# Side-chain replacements in an antibody Fv modelled against a ParE-like toxin domain

Target, a ParE-like toxin domain-containing protein from Cyanobacteriota: MKSFATADFWKAYAELSPEIKEQAQKAYQLWQENSLHPSLHFKKVGKNLWSARISGGYRALALKSGDDYYWIWIGNHDEYESFLN

Starting Fv: VH: EVQLVQSGAEVKKPGESLKISCKGSGYSITKPYVGWVRQMPGKGLEWMGYINIYTGKARYSEKFKVQVTISADKSISTAYLQWSSLKASDTAMYYCARGYTIISAETVESVWGQGTLVTVSS VL: DIVMTQTPLSLSVTPGQPASISCRSSQSLVSQLGTNNLHWYLQKPGQSPQLLIYEASNRFSGVPDRFSGSGSGTDFTLKISRVEAEDVGVYYCMQEFGATETFGQGTKVEIK

Predicted starting complex, target first:
Amino acid sequence: MKSFATADFWKAYAELSPEIKEQAQKAYQLWQENSLHPSLHFKKVGKNLWSARISGGYRALALKSGDDYYWIWIGNHDEYESFLN
Amino acid sequence: EVQLVQSGAEVKKPGESLKISCKGSGYSITKPYVGWVRQMPGKGLEWMGYINIYTGKARYSEKFKVQVTISADKSISTAYLQWSSLKASDTAMYYCARGYTIISAETVESVWGQGTLVTVSS
Amino acid sequence: DIVMTQTPLSLSVTPGQPASISCRSSQSLVSQLGTNNLHWYLQKPGQSPQLLIYEASNRFSGVPDRFSGSGSGTDFTLKISRVEAEDVGVYYCMQEFGATETFGQGTKVEIK
């Protein structure tokens, strides 16, 4: 299982506060060690679309392709709901 | 099939304002961004900035940060590049672009507008 | 700011011969996830730029296999194994590290 980050992910990441960036880095390290870790809530939310919890108010989205993941977006929960609903 | 269609060529005088547009289609959660690129006559490409069309948040290169305004109207899928007071040095071709994005293992998108020529002469 | 330097700035190539364009960045373009945020574009005469190679080495859809990209970190290369007349134009490397973007100066490729 490998993962990649797209240019769009990095644009969204750049908008985050330093605190949330640090939380995102920790969540990614945890995901690499165990993508099934309970705190991540890593789950399918659409066709090939997966969601991970960064913190109480923040989520990240990945597109799954085979056994690999492409991180395409990160942002607050309100933006997440707006995009998905 | 995504497309970016830009507004037509402009001939202006120094000191006038201008707002040019870039209408897109096929925006998605994986690709909400559109950028602006300047090409001065006979010169290379220069990134000016980009905007998230859904949130309205823009980011600028330091060179262009105070020279232009980037905005969007999500209801019509349109981004704008705006000058409050044009200078002769603003004469250039302006492109909007959606960089590449990975939609699936087999699908990657990349779209550029046709360009808007802006001529500013006294 | 990340400075992108292309060499050469101009190439005159005999049809069927190879061409190589170098791009160097002032700092590493490798993300924490191991992706190289370096892309190659071609602007043919009178046209908008078009993507050739993304993330250093991946060919964009419809790009002929005579185009290849390589390199990592700060040093990147675009190669054309056999230049054809339709390959004339200006080639740009472009970095998209983080949220900033920068183009190289461009390399004009023409047929002699």
């Amino acid at each position: 299982m490998k993962s990649f980050a797209t240019a769009d992910f990095w644009k969204a990441y750049a908008e985050l506060s330093p605190e949330i960036k640090e939380q995102a880095q920790k969540a990614y390290q945890l995901w690499q060690e165990n993508s099934l870790h309970p705190s991540l809530h890593f789950k399918k939310v659409g066709k090939n679309l997966w969601s991970a919890r960064i913190s109480g108010g923040y989520r990240a989205l990945a597109l799954k392709s085979g056994d690999d993941y492409y991180w395409i977006w990160i942002g607050n929960h309100d933006e997440y709901e707006s995009f998905l609903n | 099939e995504v497309q970016l269609v830009q507004s037509g060529a402009e001939v202006k005088k120094p000191g006038e304002s201008l707002k040019i547009s870039c209408k897109g289609s096929g925006y998605s959660i994986t690709k909400p961004y559109v950028g602006w690129v300047r090409q001065m006559p006979g010169k290379g490409l220069e990134w000016m900035g980009y905007i998230n069309i859904y949130t309205g948040k823009a980011r600028y290169s330091e060179k262009f940060k105070v020279q232009v305004t980037i905005s969007a109207d999500k209801s019509i899928s349109t981004a704008y590049l705006q000058w409050s007071s044009l200078k002769a040095s603003d004469t250039a071709m302006y492109y909007c672009a959606r960089g590449y994005t990975i939609i699936s293992a087999e699908t990657v998108e990349s779209v550029w507008g046709q360009g808007t020529l802006v001529t500013v002469s006294s | 700011d990340i400075v992108m330097t292309q060499t050469p700035l101009s190439l005159s190539v005999t049809p069927g011969q190879p061409a190589s364009i170098s791009c160097r960045s002032s700092q590493s373009l490798v993300s924490q996830l191991g992706t190289n945020n370096l892309h190659w574009y071609l602007q043919k005469p009178g046209q908008s730029p078009q993507l050739l190679i993304y993330e250093a080495s991946n060919r964009f859809s419809g790009v002929p296999d005579r185009f290849s990209g390589s390199g990592s970190g700060t040093d990147f290369t675009l190669k054309i194994s056999r230049v054809e007349a339709e390959d004339v134009g200006v080639y740009y490397c472009m970095q998209e590290f983080g949220a900033t973007e920068t183009f190289g100066q461009g390399t004009k490729v023409e047929i002699k």

The site combined a helical face of the target, bearing Ala7, Asp8, Trp10 and Lys11, with strand residues such as Phe4 and Tyr70 and further helical residues, including Tyr28 and Phe83. In the starting design, CDR-L1 lay against Phe4, Trp10, Gln25 and Tyr28. VH Tyr33 and VH Tyr50 contacted Lys11, which formed salt bridges with VL Glu96 and VL Glu101, while VH Ile102 met Thr6 and Tyr70.

Antibody residues are marked VH or VL, unmarked residues belong to the target, and numbering is sequential along each chain. Every structure and binding outcome described here was computed, not measured. Each round was compared with the baseline, the best design up to that point.

## Round 1: VH K57T + VL G98T

VH Lys57 in CDR-H2 grazed Glu15, and VL Gly98 in CDR-L3 grazed Trp10. Predicted binding was about the same with threonine at both positions, and the baseline was retained. Neither threonine held a steady contact, suggesting that the original contacts contributed little.

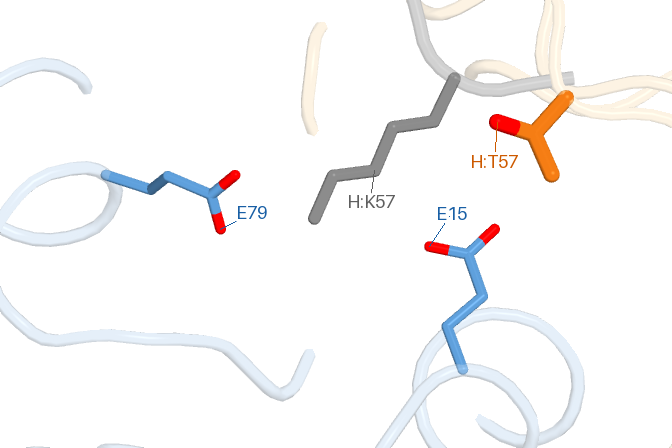
VH K57T near Glu15 and Glu79, with the old side chain in gray, the new one in orange and target residues in blue. Only one of the repeated predictions is pictured each time, with dashes for its possible hydrogen bonds; the text goes by what most predictions agree on, which may be fewer bonds.

## Round 2: VH I29L

VH Ile29 in CDR-H1 rested against Phe83. Leucine left the modelled interaction essentially unchanged and was not adopted. It met the same ring, as might be expected of an equally large hydrophobic side chain.

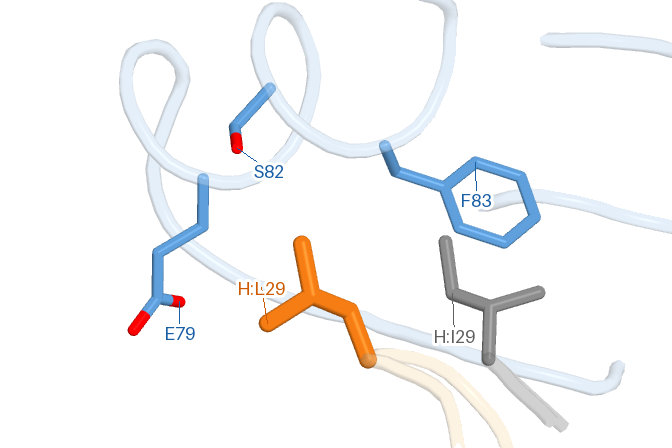
VH I29L with Glu79, Ser82 and Phe83, the old binder superimposed on the new pose.

## Round 3: VH A105S

VH Ala105 in CDR-H3 contacted Ser65. Serine was expected neither to help nor to hurt, so alanine stayed. The serine hydrogen-bonded to Ser65 and reached Tyr70, but the cost of removing water from its hydroxyl may have offset these gains.

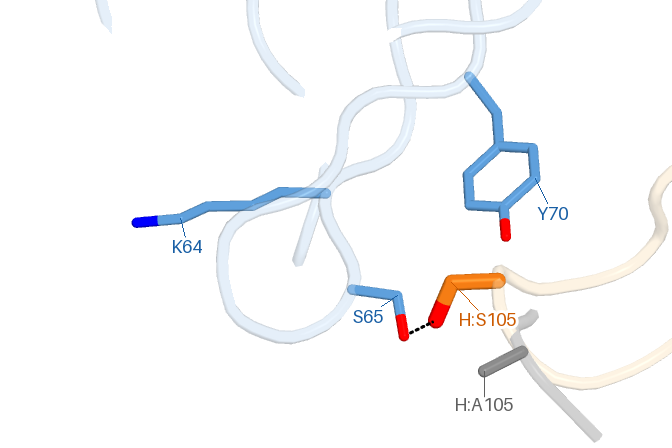
VH A105S with Lys64, Ser65 and Tyr70.

## Round 4: VL L33Q

VL Leu33 in CDR-L1 lay against Trp10 and Tyr28. With glutamine, predicted binding was weaker, and the replacement was dropped. The variant could not be placed reliably on the target, so its contacts were unknown. A polar amide plausibly suited this aromatic patch less well than leucine.

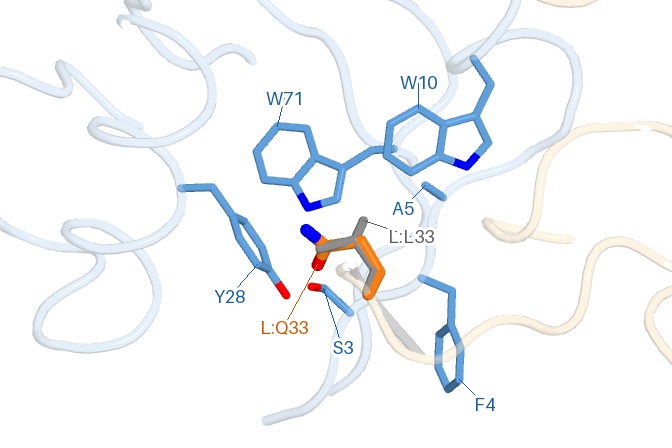
VL L33Q overlaid on the earlier design's pose, with Phe4, Trp10, Tyr28 and Trp71.

## Round 5: VL S31D + VL L33F

In CDR-L1, VL Ser31 touched Trp10, while VL Leu33 touched both Trp10 and Tyr28. The modelled interaction became much stronger, and this variant became the baseline.

VL Asp31 kept the contact with Trp10 and added a hydrogen bond to it. VL Phe33 spread across Ser3, Phe4, Ala5, Trp10, Tyr28 and Trp71. Elsewhere, VL Gln32 gained contact with Trp10, and VL Ala99 with Lys11. A carboxylate can accept a hydrogen bond from an indole, and a phenyl ring probably filled the aromatic patch more fully, but the two contributions could not be separated.

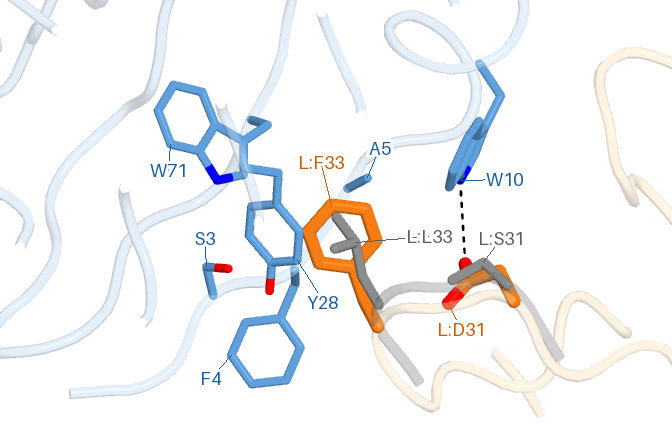
VL S31D + VL L33F with Ser3, Phe4, Ala5, Trp10, Tyr28 and Trp71.

## Round 6: VH I29N

In the new baseline, VH Ile29 contacted Glu79 and Phe83. Asparagine was expected to hurt binding and was set aside. It stayed against Phe83 and hydrogen-bonded to Ser82, but lost Glu79. VH Asn52 also gained a hydrogen bond to Glu15, and VL Phe33 reached Phe9. These additions apparently did not make up for the loss of a hydrophobic partner for Phe83.

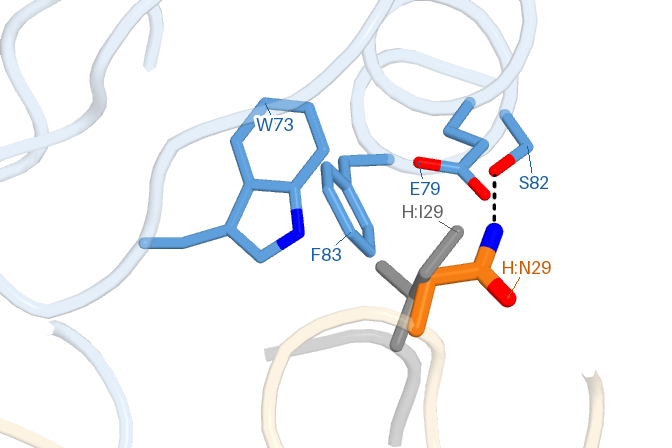
VH I29N with Trp73, Glu79, Ser82 and Phe83.

## Round 7: VL T35S

VL Thr35 in CDR-L1 made only glancing contact with Phe4. Serine made no appreciable difference to predicted binding, and threonine remained. The contact with Phe4 stayed marginal, while VH Lys57 settled against Glu15. The threonine methyl group seemed dispensable.

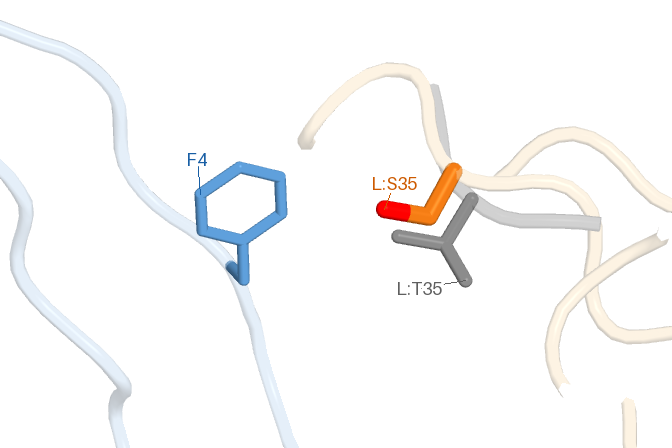
VL T35S beside Phe4.

## Round 8: VH K31R

VH Lys31 in CDR-H1 only brushed Asp8. Predicted binding was stronger with arginine, which was carried forward. VH Arg31 touched Asp8 just as lightly and carried the same charge, so the contacts did not explain the gain.

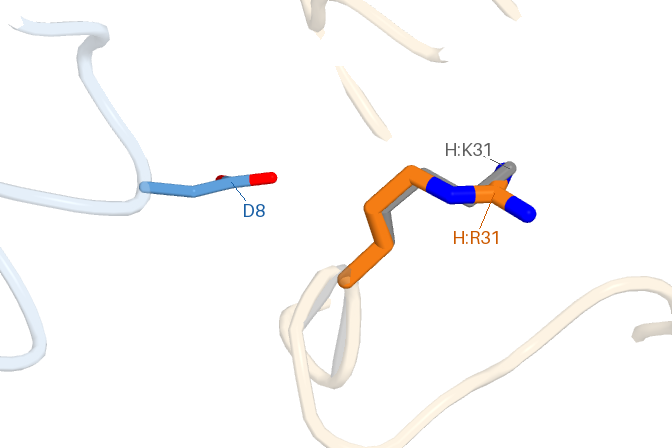
VH K31R beside Asp8.

## Round 9: VL N37F

VL Asn37 in CDR-L1 had no persistent contact with the target. Phenylalanine strengthened the modelled interaction and entered the baseline. Its ring lay against Thr6, Ala7 and Trp10, probably filling space that the smaller, polar asparagine had left open. VH Ile29 also gained contact with Trp73, whereas VL Phe33 lost Trp71.

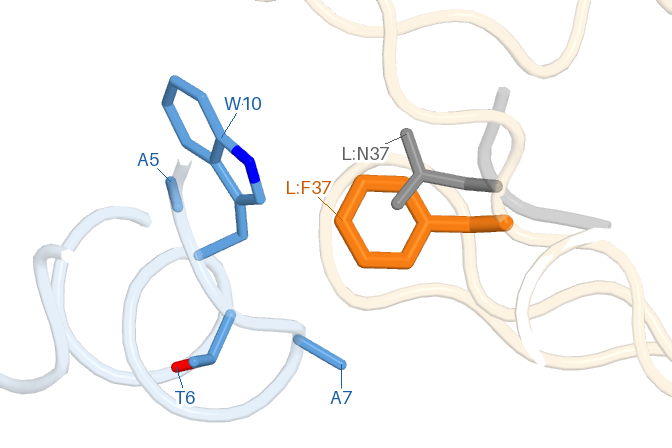
VL N37F with Ala5, Thr6, Ala7 and Trp10.

## Round 10: VH I29R + VL F37I

VH Ile29 now contacted Trp73, Glu79 and Phe83, and VL Phe37 covered Thr6, Ala7 and Trp10. Together, the replacements weakened predicted binding, and neither was kept. VH Arg29 retained only Phe83, while VL Ile37 made no steady contact. Packing was lost at both positions, so either or both could have been responsible.

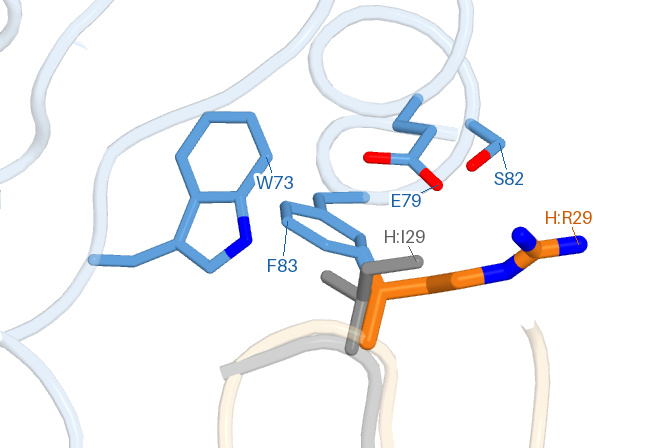
VH I29R with Trp73, Glu79, Ser82 and Phe83.

## Round 11: VH T55S + VL F33R

VH Thr55 in CDR-H2 skimmed Glu79, and VL Phe33 lay over Ser3, Phe4, Ala5 and Trp10. The modelled interaction got weaker, leaving the baseline in place.

VH Ser55 lightly touched Glu15. VL Arg33 kept the three strand contacts and met Tyr28, with a hydrogen bond, but lost Trp10. VL Gln32 lost both its Trp10 contact and its hydrogen bond to Gln25, although VH Tyr100 gained Ala7. Disruption around Trp10 was a plausible cause, but neither replacement was tested alone.

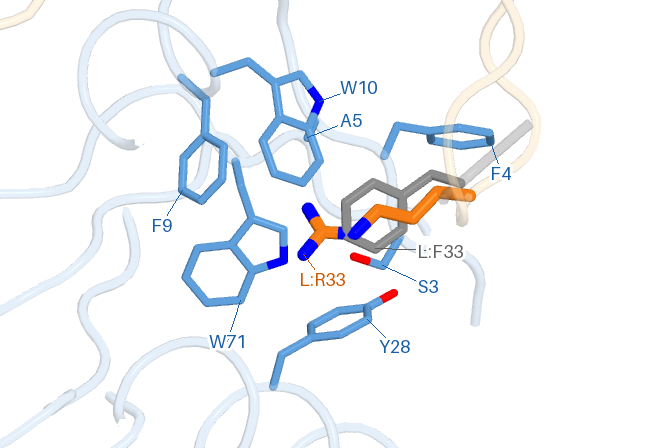
VL F33R with Ser3, Phe4, Ala5, Trp10 and Tyr28 among the surrounding residues.

## Round 12: VH G56S

VH Gly56 in CDR-H2 made no lasting contact with the target. Predicted binding held level with serine, which was not retained. The added side chain also found no partner, presumably because it lay too far from the target.

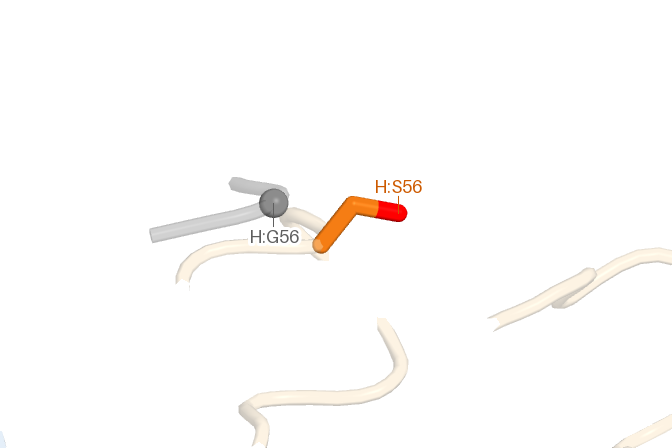
VH G56S, with no target residue near enough to be drawn.

## Round 13: VH I29M

VH Ile29 sat against Trp73, Glu79 and Phe83. Methionine gave a modelled interaction of similar strength, so isoleucine stayed. The longer side chain kept all three contacts and added Tyr80, suggesting that hydrophobic character mattered more here than reach.

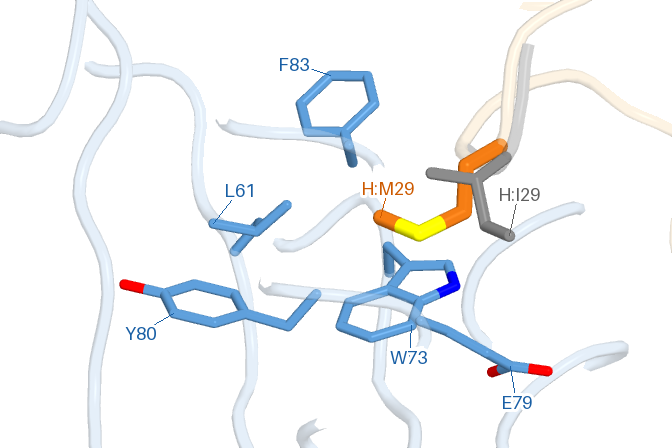
VH I29M with Leu61, Trp73, Glu79, Tyr80 and Phe83.

## Round 14: VH I29L + VH A105P

VH Ile29 contacted Trp73, Glu79 and Phe83, whereas VH Ala105 by now scarcely reached Ser65. The pair was expected to have little effect, and the baseline stood. VH Leu29 preserved the isoleucine's contacts, consistent with round 2. VH Pro105 met Asn48 and Ser65, and VH Tyr100 gained Ala7, without evident net benefit.

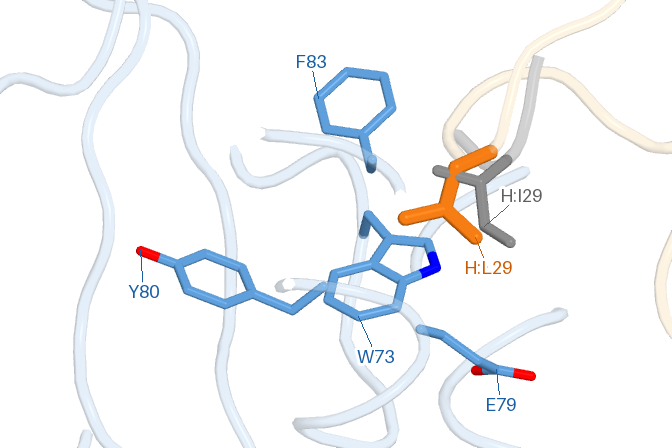
VH I29L with Trp73, Glu79, Tyr80 and Phe83.

## Round 15: VH R31K + VL F37H

VH Arg31 grazed Asp8, and VL Phe37 rested on Thr6, Ala7 and Trp10. Predicted binding was weaker for this variant, which was discarded.

VH Lys31 still grazed Asp8, but VL His37 kept only Trp10. VL Ala99 lost Lys11, VL Glu96 came close to the similarly charged Asp8, and VH Ala105 gained Tyr70. The smaller, more polar ring may have fitted less well. However, the lysine reversed the favorable replacement of round 8, so histidine could not be assigned the whole loss.

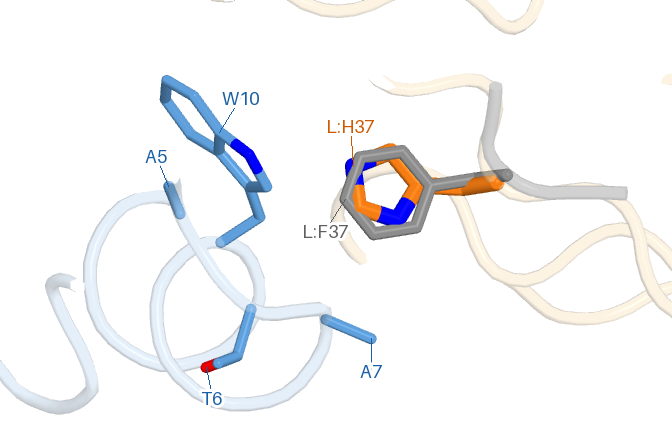
VL F37H with Ala5, Thr6, Ala7 and Trp10.

## Round 16: VL A99W

VL Ala99 in CDR-L3 contacted Lys11. With tryptophan, the modelled interaction was about as strong as before, and alanine was kept. The indole lay against Ala14 instead, and VH Arg59 gained a hydrogen bond to the Ala14 backbone. The exchange of contacts appeared to be roughly even.

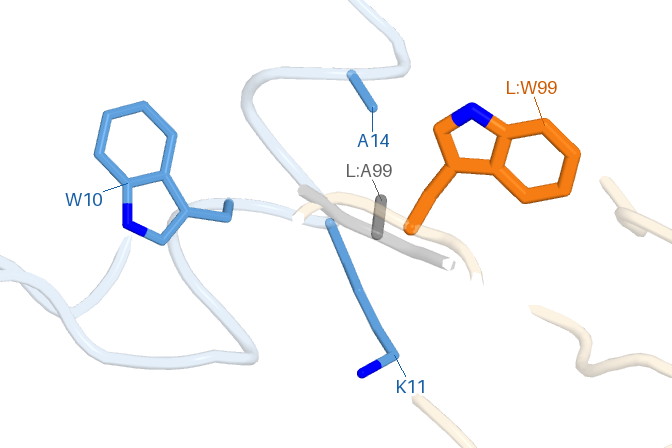
VL A99W with Trp10, Lys11 and Ala14.

## Final design: VH K31R + VL S31D + VL L33F + VL N37F

The best design overall was the baseline established in round 9: VH: EVQLVQSGAEVKKPGESLKISCKGSGYSITRPYVGWVRQMPGKGLEWMGYINIYTGKARYSEKFKVQVTISADKSISTAYLQWSSLKASDTAMYYCARGYTIISAETVESVWGQGTLVTVSS VL: DIVMTQTPLSLSVTPGQPASISCRSSQSLVDQFGTNFLHWYLQKPGQSPQLLIYEASNRFSGVPDRFSGSGSGTDFTLKISRVEAEDVGVYYCMQEFGATETFGQGTKVEIK

Its predicted binding was much stronger than that of the starting Fv, and its interface was modelled with confidence.

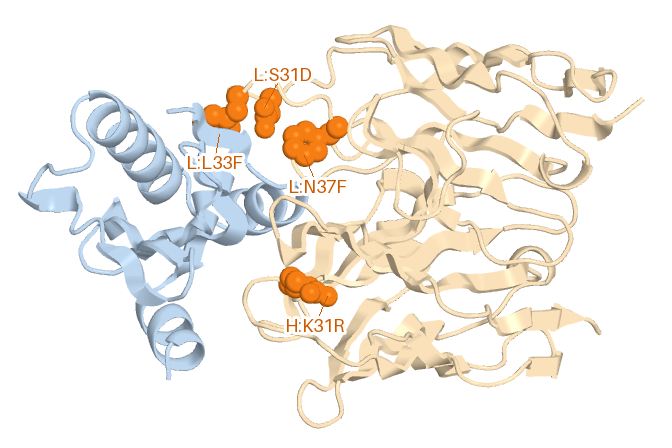
The final complex, with the target in pale blue, the Fv in pale orange and side chains that differ from the start as orange spheres.

The predictions favored a binder that surrounded Trp10 with CDR-L1. This meant phenylalanine at VL 37, plus aspartate at VL 31 and phenylalanine at VL 33, the latter two introduced only as a pair. VL Gln32 also touched Trp10 and hydrogen-bonded to Gln25. Lys11 was held by VH Tyr33, VH Tyr50 and the acidic VL Glu96 and VL Glu101, while VH Ile102 covered Tyr70, although none of these was varied.

At Trp73 and Phe83, which VH Thr30 also contacted, the predictions favored a hydrophobic residue at VH 29, with isoleucine, leucine and methionine performing alike. Arginine was preferred to lysine at VH 31 for no evident structural reason.

The models argued against polar amides in place of the hydrophobic residues at VH 29 and VL 33. Arginine at either position, and isoleucine or histidine at VL 37, also appeared unfavorable, though only in paired replacements. Extra contacts around Ser65 or Ala14 brought no clear predicted gain, whereas closer coverage of Trp10 and its neighbors was expected to help.